The target was bacterial small ribosomal subunit protein bS20, a helical protein that binds ribosomal RNA.

Target sequence: MANHPSAIKRQRQDKKRRLRNKSCRSTINTTVKKIFSSVEEKDNDGIQLYYKQAIARIDSAVTKGILHRNTASRRISRLTKKVNSLSS

The starting design was an 86-residue, four-helix minibinder: DEEEEEEDAEIILKLLKISIKYALKQAGKGSPNVIKILKSAIRIAIKYLEKDDDKDAKEFAKNLKKALKDPPNFLKNMKKIYKALQ

This is the structural model for those sequences.
């Protein structure tokens, strides 16, 4: 039975990419939690450090499309309507 | 897939929410970095929302842009958004 190395390589690359993207989201979530903790502890140095890290990681993830760009966020729709209803 | 989309949006909204909370607590005591941090979070949110074809996402991005262009009402507008994020 013939082995199909290019198909195996493609499967392996697709899995690696998905795991890397999941790891990126996990790291972002951890960094955001550190911001929250630093604000609560009034740790001004930690706030600036973790914001700088979070901003850089999230901005890169948005640019690379790692954060999902879907059109159907119910959360965003509800927020938009709520903000508009509070308009002066 | 829908659950993942809401999780990714929640990352952006959590960053925005905590940045507004911090800026409102520091109003009048202000380090200039607090407002810079909030504006950075707002610009990331705008970038994320504008990649979405959805009408409501684009409208929210427009509201954020309007707040950036209205310095006298900036924190008032952030307070509205913070209430909506609750």
């Amino acid at each position: 039975m013939a082995n199909h190395p290019s198909a195996i390589k493609r499967q392996r690359q697709d899995k690696k990419r998905r795991l890397r993207n999941k790891s990126c989201r996990s790291t972002i979530n951890t960094t955001v939690k550190k911001i929250f903790s630093s604000v609560e502890e009034k740790d001004n140095d930690g706030i600036q450090l973790y914001y700088k890290q979070a901003i850089a990681r999230i901005d890169s993830a948005v640019t690379k499309g790692i954060l999902h760009r879907n059109t159907a966020s119910r959360r965003i729709s509800r927020l938009t309507k709520k903000v508009n209803s509070l308009s002066s | 897939d829908e659950e993942e989309e809401e999780e990714d949006a929640e990352i952006i909204l959590k960053l925005l929410k905590i940045s507004i909370k911090y800026a409102l607590k520091q109003a009048g005591k202000g380090s200039p970095n607090v407002i810079k941090i909030l504006k950075s979070a707002i610009r990331i949110a705008i970038k994320y929302l504008e990649k979405d074809d959805d009408k409501d996402a684009k409208e929210f991005a427009k509201n954020l842009k309007k707040a950036l262009k209205d310095p006298p009402n900036f924190l008032k507008n952030m307070k509205k958004i913070y209430k909506a994020l609750q």

The site combined nonpolar surfaces of the target's helices, including V32, Y51, I55, V62, L79 and V83, with a largely polar loop running from I66 to S73. All structures and effects on binding were computed, not measured. Each step mutated the reference, meaning the best design up to that point.

## Step 1

The variant with E5→N, E10→D and S19→L was predicted to bind less well and was discarded. Binder N5 and D10 preserved polar bonds to target H68 and R75, respectively. Binder S19 had hydrogen-bonded to target Y51, whereas leucine only grazed target I35, and binder L15 also lost Y51. Disruption around this tyrosine was a plausible but unisolated cause.

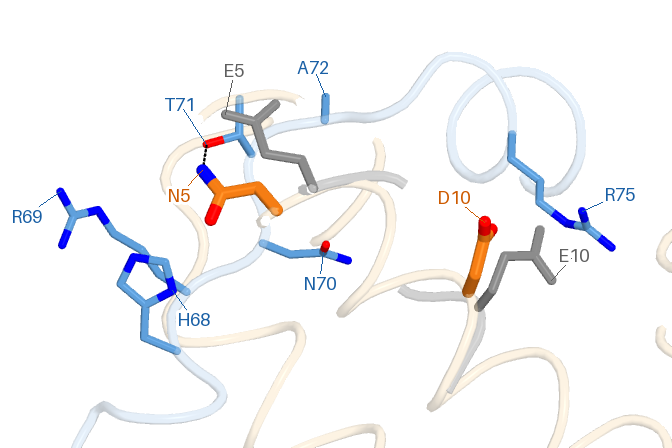
E5→N and E10→D, with old side chains gray, new ones orange and target residues, including H68, T71 and R75, blue. The close-ups each come from a single predicted structure, whose polar contacts are dashed; some don't hold up in repeat predictions, and the text doesn't count them.

## Step 2

I37→F, I44→Y and N63→W were modelled as roughly affinity-neutral, so the reference stood. Binder F37 reached target I47 and Q48, binder Y44 added hydrogen bonds to target I55 and D59, and binder W63 bonded to target S87 instead of N84. Losses elsewhere, including the hydrogen bond from binder S19 to target Y51, may have offset these gains.

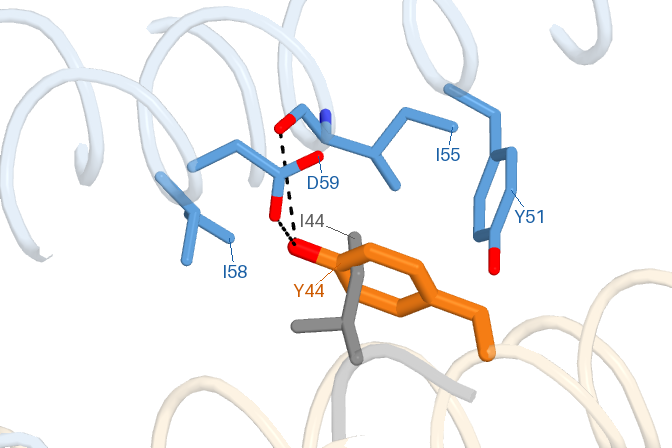
I44→Y beside target Y51, I55, I58 and D59.

## Step 3

With E5→A, S31→K and K80→I, the target was expected to be held more tightly, and this variant became the reference. Binder A5 gave up a hydrogen bond to target H68 but still touched N70, while binder K31 brushed target N44. Binder I80 lay against target L86 without lysine's bond to its backbone. Isoleucine may have suited that nonpolar neighbour, although the contacts did not clearly explain the gain.

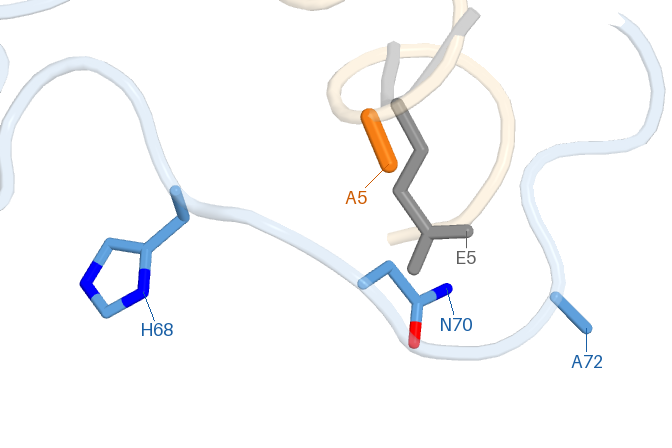
E5→A near target H68, N70 and A72.

## Step 4

The prediction was that K31→Q with Y48→R weakened binding, and neither was kept. Binder Q31 lost a marginal contact with target N44. Binder Y48 had rested against target V62, L67 and R69, whereas arginine met V62 and H68. A flexible cation was probably a poor substitute for an aromatic ring beside the target's positive R69.

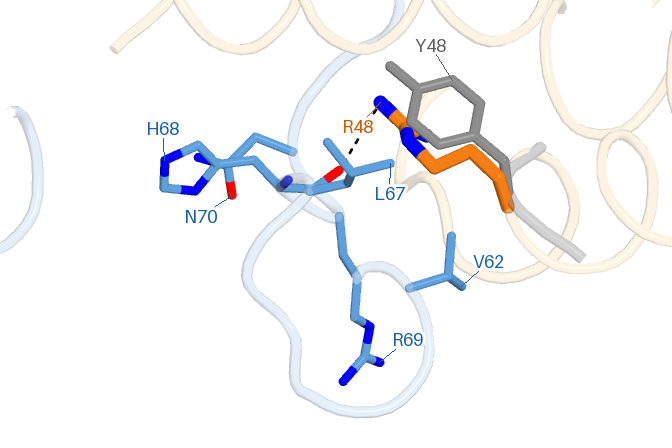
Y48→R with target V62, L67, H68 and R69.

## Step 5

The computed effect of A9→E and A45→T on affinity was beneficial, and both entered the reference. Binder A9 had touched only target I76. Glutamate retained that contact and added salt bridges to target R69 and R75 and a hydrogen bond to S73, although binder E10 lost its own bridge to R75. Since binder T45 made no persistent contact, charge pairing at position 9 was the likelier explanation.

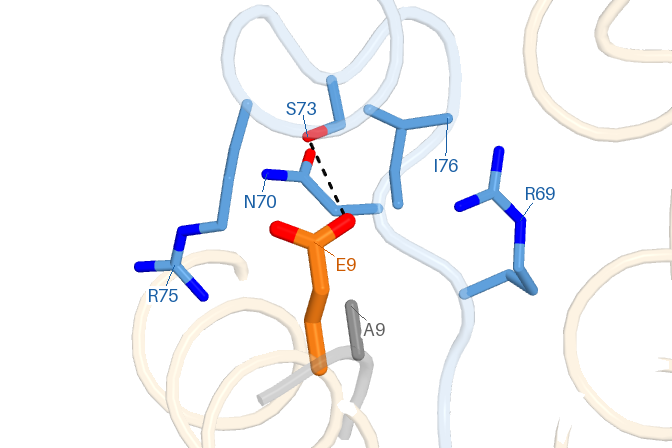
A9→E among target R69, S73, R75 and I76.

## Step 6

The variant with E4→N, N63→D and L85→I was predicted to bind about as well as the reference and was not adopted. Binder N4 stayed against target R25 without the former salt bridge, and binder D63 kept target V83 but lost the hydrogen bond to N84. Binder I85 touched target L79, as leucine had. The lost polar bonds seemed dispensable in this combination.

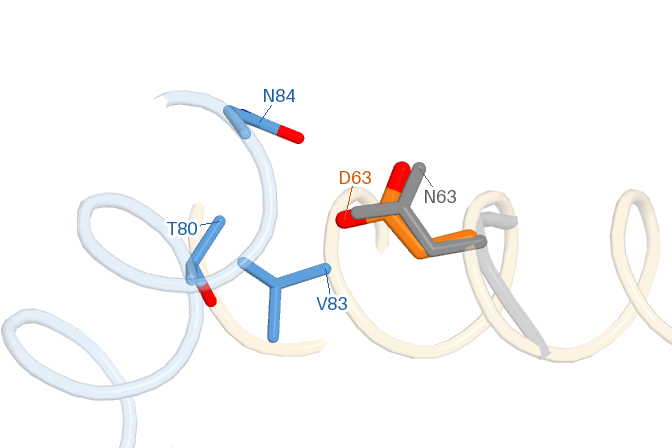
N63→D beside target T80, V83 and N84.

## Step 7

I11→M and L85→M were modelled as affinity-enhancing and were carried forward. In the reference, binder I11 had contacted only target V32, whereas methionine also reached I28 and L67. Binder M85 drew back from target L79, and binder I81 gained target V83. The long, flexible side chain at position 11 probably fitted its hydrophobic patch better than branched isoleucine.

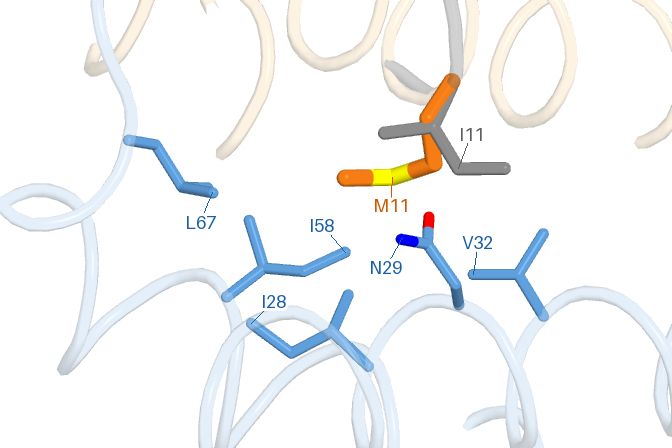
I11→M among target I28, V32, I58 and L67.

## Step 8

With E59→I and F60→Y, the target was expected to be held about equally tightly, and the reference was unchanged. Binder position 59 met target T80 with either side chain. The binder's ring at 60 kept target L79 and exchanged V83 for T80, apparently an even trade.

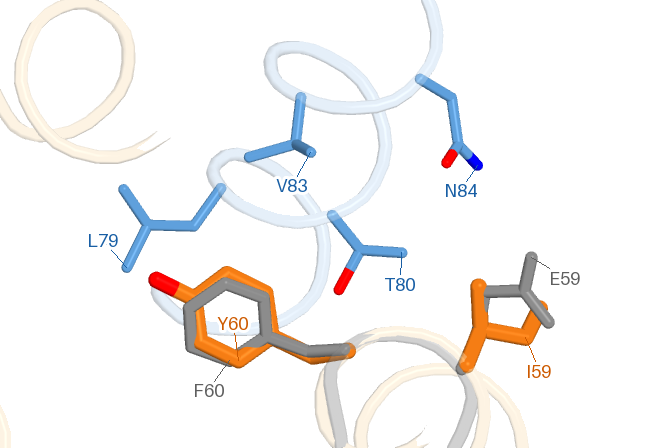
F60→Y and E59→I facing target L79, T80, V83 and N84.

## Step 9

The prediction was that E4→A with K47→Y greatly weakened binding, and the pair was rejected. Binder A4 scarcely reached target R25. Binder Y47 kept target V62 but lost lysine's salt bridge to D59 and its hydrogen bonds to T63 and the D59 backbone. Because losing the position 4 salt bridge had been tolerated in step 6, removal of the lysine was the stronger suspect.

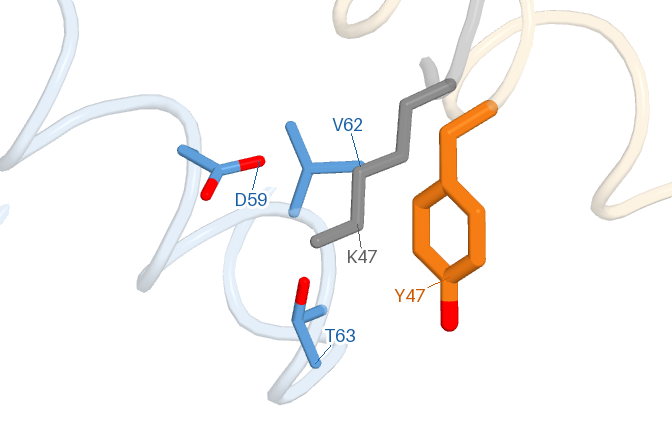
K47→Y opposite target D59, V62 and T63.

## Step 10

The computed effect of L15→I and A84→K on affinity was strongly detrimental, leaving the reference in place. Binder L15 had contacted target I35 and Y51, while isoleucine met V32 instead. Binder K84 added target L86 but placed a positive charge beside target K82. Either altered branching at 15 or repulsion at 84 could have been responsible.

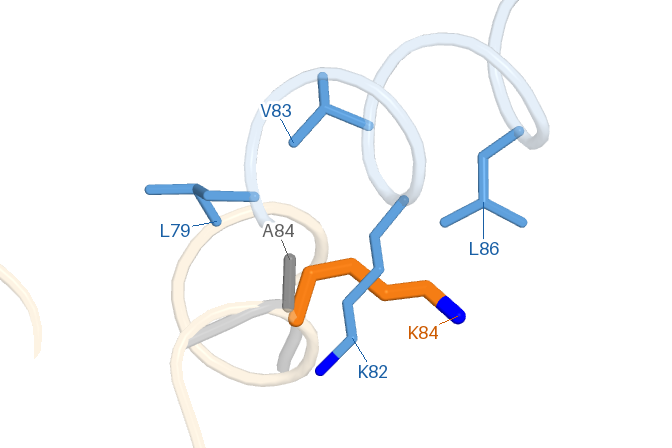
A84→K beside target L79, K82, V83 and L86.

## Step 11

The variant with Y48→A and I80→P was predicted to bind far less well and was dropped. Binder A48 retained target V62 but lost tyrosine's contacts with H68 and R69, including a hydrogen bond to the H68 backbone. Binder P80 still touched target L86, but proline lacks an amide hydrogen and may have strained the binder's fourth helix. The two effects could not be separated.

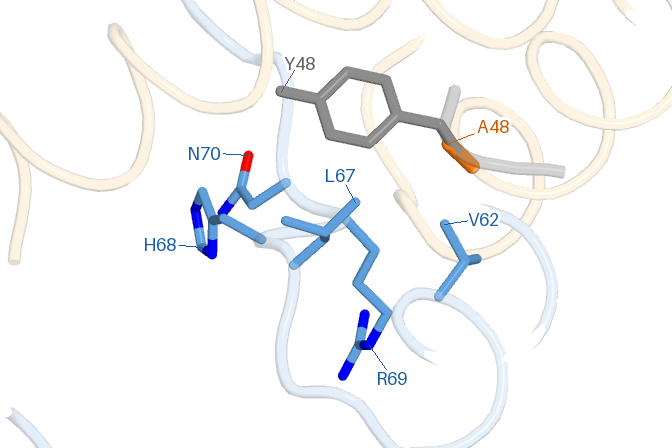
Y48→A with target V62, L67, H68 and R69.

## Step 12

E9→S, I37→A and E59→S were modelled as sharply affinity-reducing and were not retained. Short, neutral serine at binder position 9 lost the salt bridges to target R69 and R75 and the hydrogen bond to S73. Binder A37 still met target Y51, whereas binder S59 only skimmed target T80 and N84. The missing charge at 9 offered the clearest explanation, though all three truncations may have contributed.

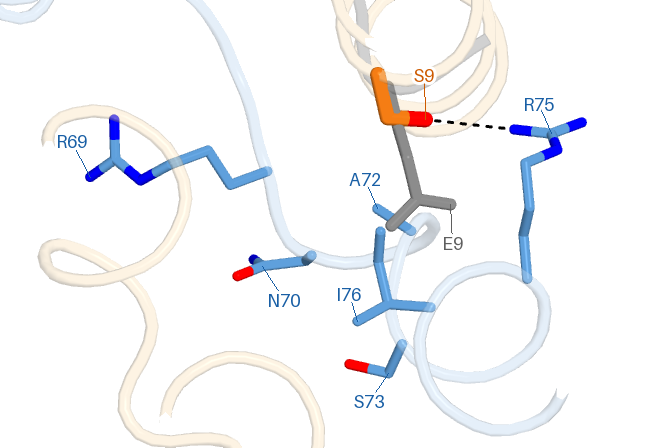
E9→S among target R69, S73, R75 and I76.

## Step 13

With M11→I and N33→E, the target was expected to be held more weakly, so the reference remained. Restoring binder I11 replaced methionine's contacts with target I28, V32 and L67 by glancing ones with I28, N29 and V32. Binder position 33 stayed at the fringe of target Q48. This mirrored step 7 with a different accompanying mutation, strengthening the case for methionine.

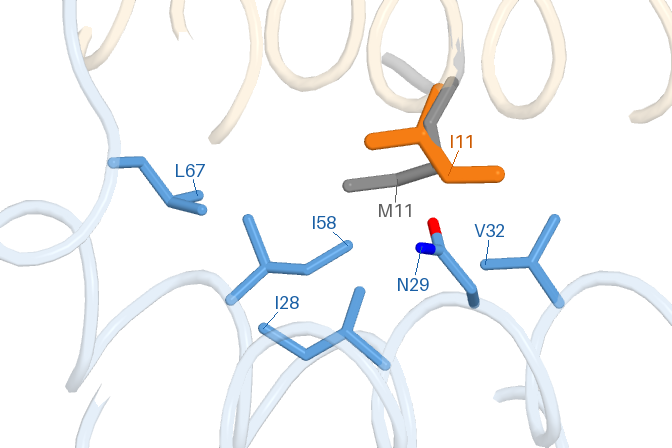
M11→I among target I28, N29, V32 and L67.

## Step 14

The prediction was that E10→G with K14→I weakened binding severely, and both were discarded. Binder E10 and K14 had only grazed target R75 and F36, respectively, so their lost contacts hardly explained so large an effect. Glycine may have destabilised the binder's first helix, along which D8, E9 and M11 lost interactions with target H68, R69 and V32, respectively.

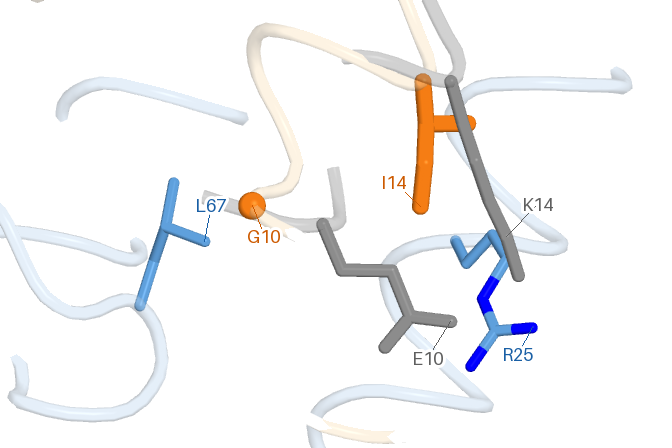
K14→I and E10→G with target R25 and L67, the old binder superimposed on the new pose.

## Step 15

The computed effect of E4→D, I12→Y and S19→E on affinity was strongly detrimental, and the reference was kept. The variant could not be placed reliably on the target, so its contacts were unknown. Binder E4, I12 and S19 had engaged target R25, I58 and Y51, respectively. Crowding by tyrosine at 12 or burial of a charge at 19 was conceivable, but speculative.

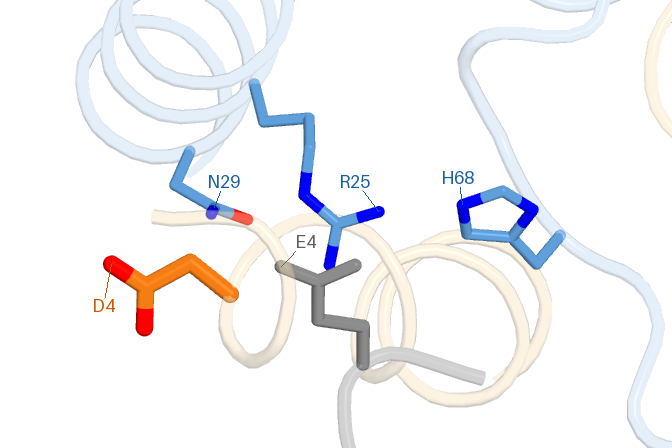
E4→D near target R25, N29 and H68, the variant superimposed on the earlier design's pose.

## Step 16

The variant with E4→D, E9→A and N33→D was predicted to bind less well and was set aside. Binder D4 preserved the salt bridge to target R25, and binder D33 remained peripheral. Binder A9 kept only target I76, and binder D52 and D54 lost their bridges to target R69. Binder E10 paired with target R75 again, perhaps compensating in part for the missing glutamate.

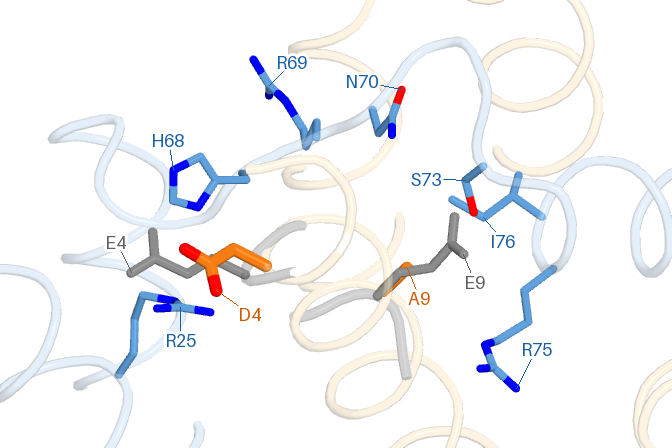
E9→A and E4→D with target R25, H68, R69, R75 and I76.

## Final design

The best design was the reference established in step 7, which was predicted to bind far better than the starting design. It carried E5→A, A9→E, I11→M, S31→K, A45→T, K80→I and L85→M.

Final sequence: DEEEAEEDEEMILKLLKISIKYALKQAGKGKPNVIKILKSAIRITIKYLEKDDDKDAKEFAKNLKKALKDPPNFLKNMKIIYKAMQ

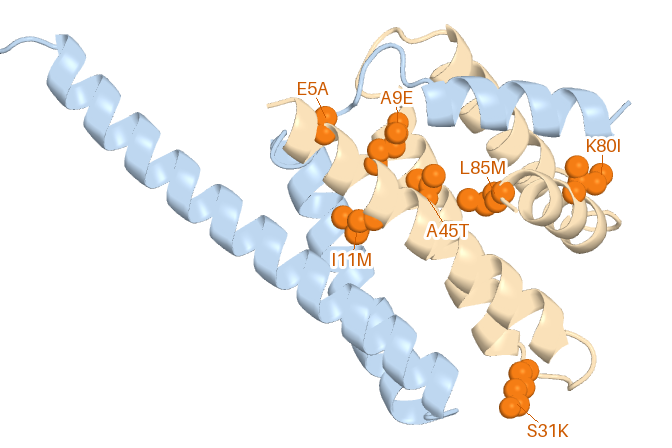
The final complex, with the target pale blue, the binder pale orange and side chains that differ from the start as orange spheres.

## What the predictions favored

Because mutations were always made in groups, preferences at single positions remained inferences. The predictions favored complementary charge around the target's basic loop and the adjoining helices. Glutamate at binder position 9 bridged target R69 and R75, with binder D52 and D54 also engaging R69, while lysine at binder position 47 paired with target D59. Tyrosine was preferred at binder position 48, against target V62, H68 and R69.

On the nonpolar surfaces, the predictions favored methionine at binder position 11 for target I28, V32 and L67, and binder L15 with a small serine at 19 around target Y51. Binder I12 and I44 covered target I58, while binder F60, I80 and I81 covered the stretch bearing target L79, V83 and L86. Binder position 63 accepted very different side chains, and larger aromatics at 37, 44 and 60 brought no net gain.

The changes to avoid in the binder, judging from variants with weaker predicted binding, were removing the charge at 9 or 47, removing the ring at 48, placing isoleucine at 11 or 15, and enlarging 12 or 19. The same caution applied to lysine at 84 beside target K82, and to glycine at 10 or proline at 80 within the binder's helices.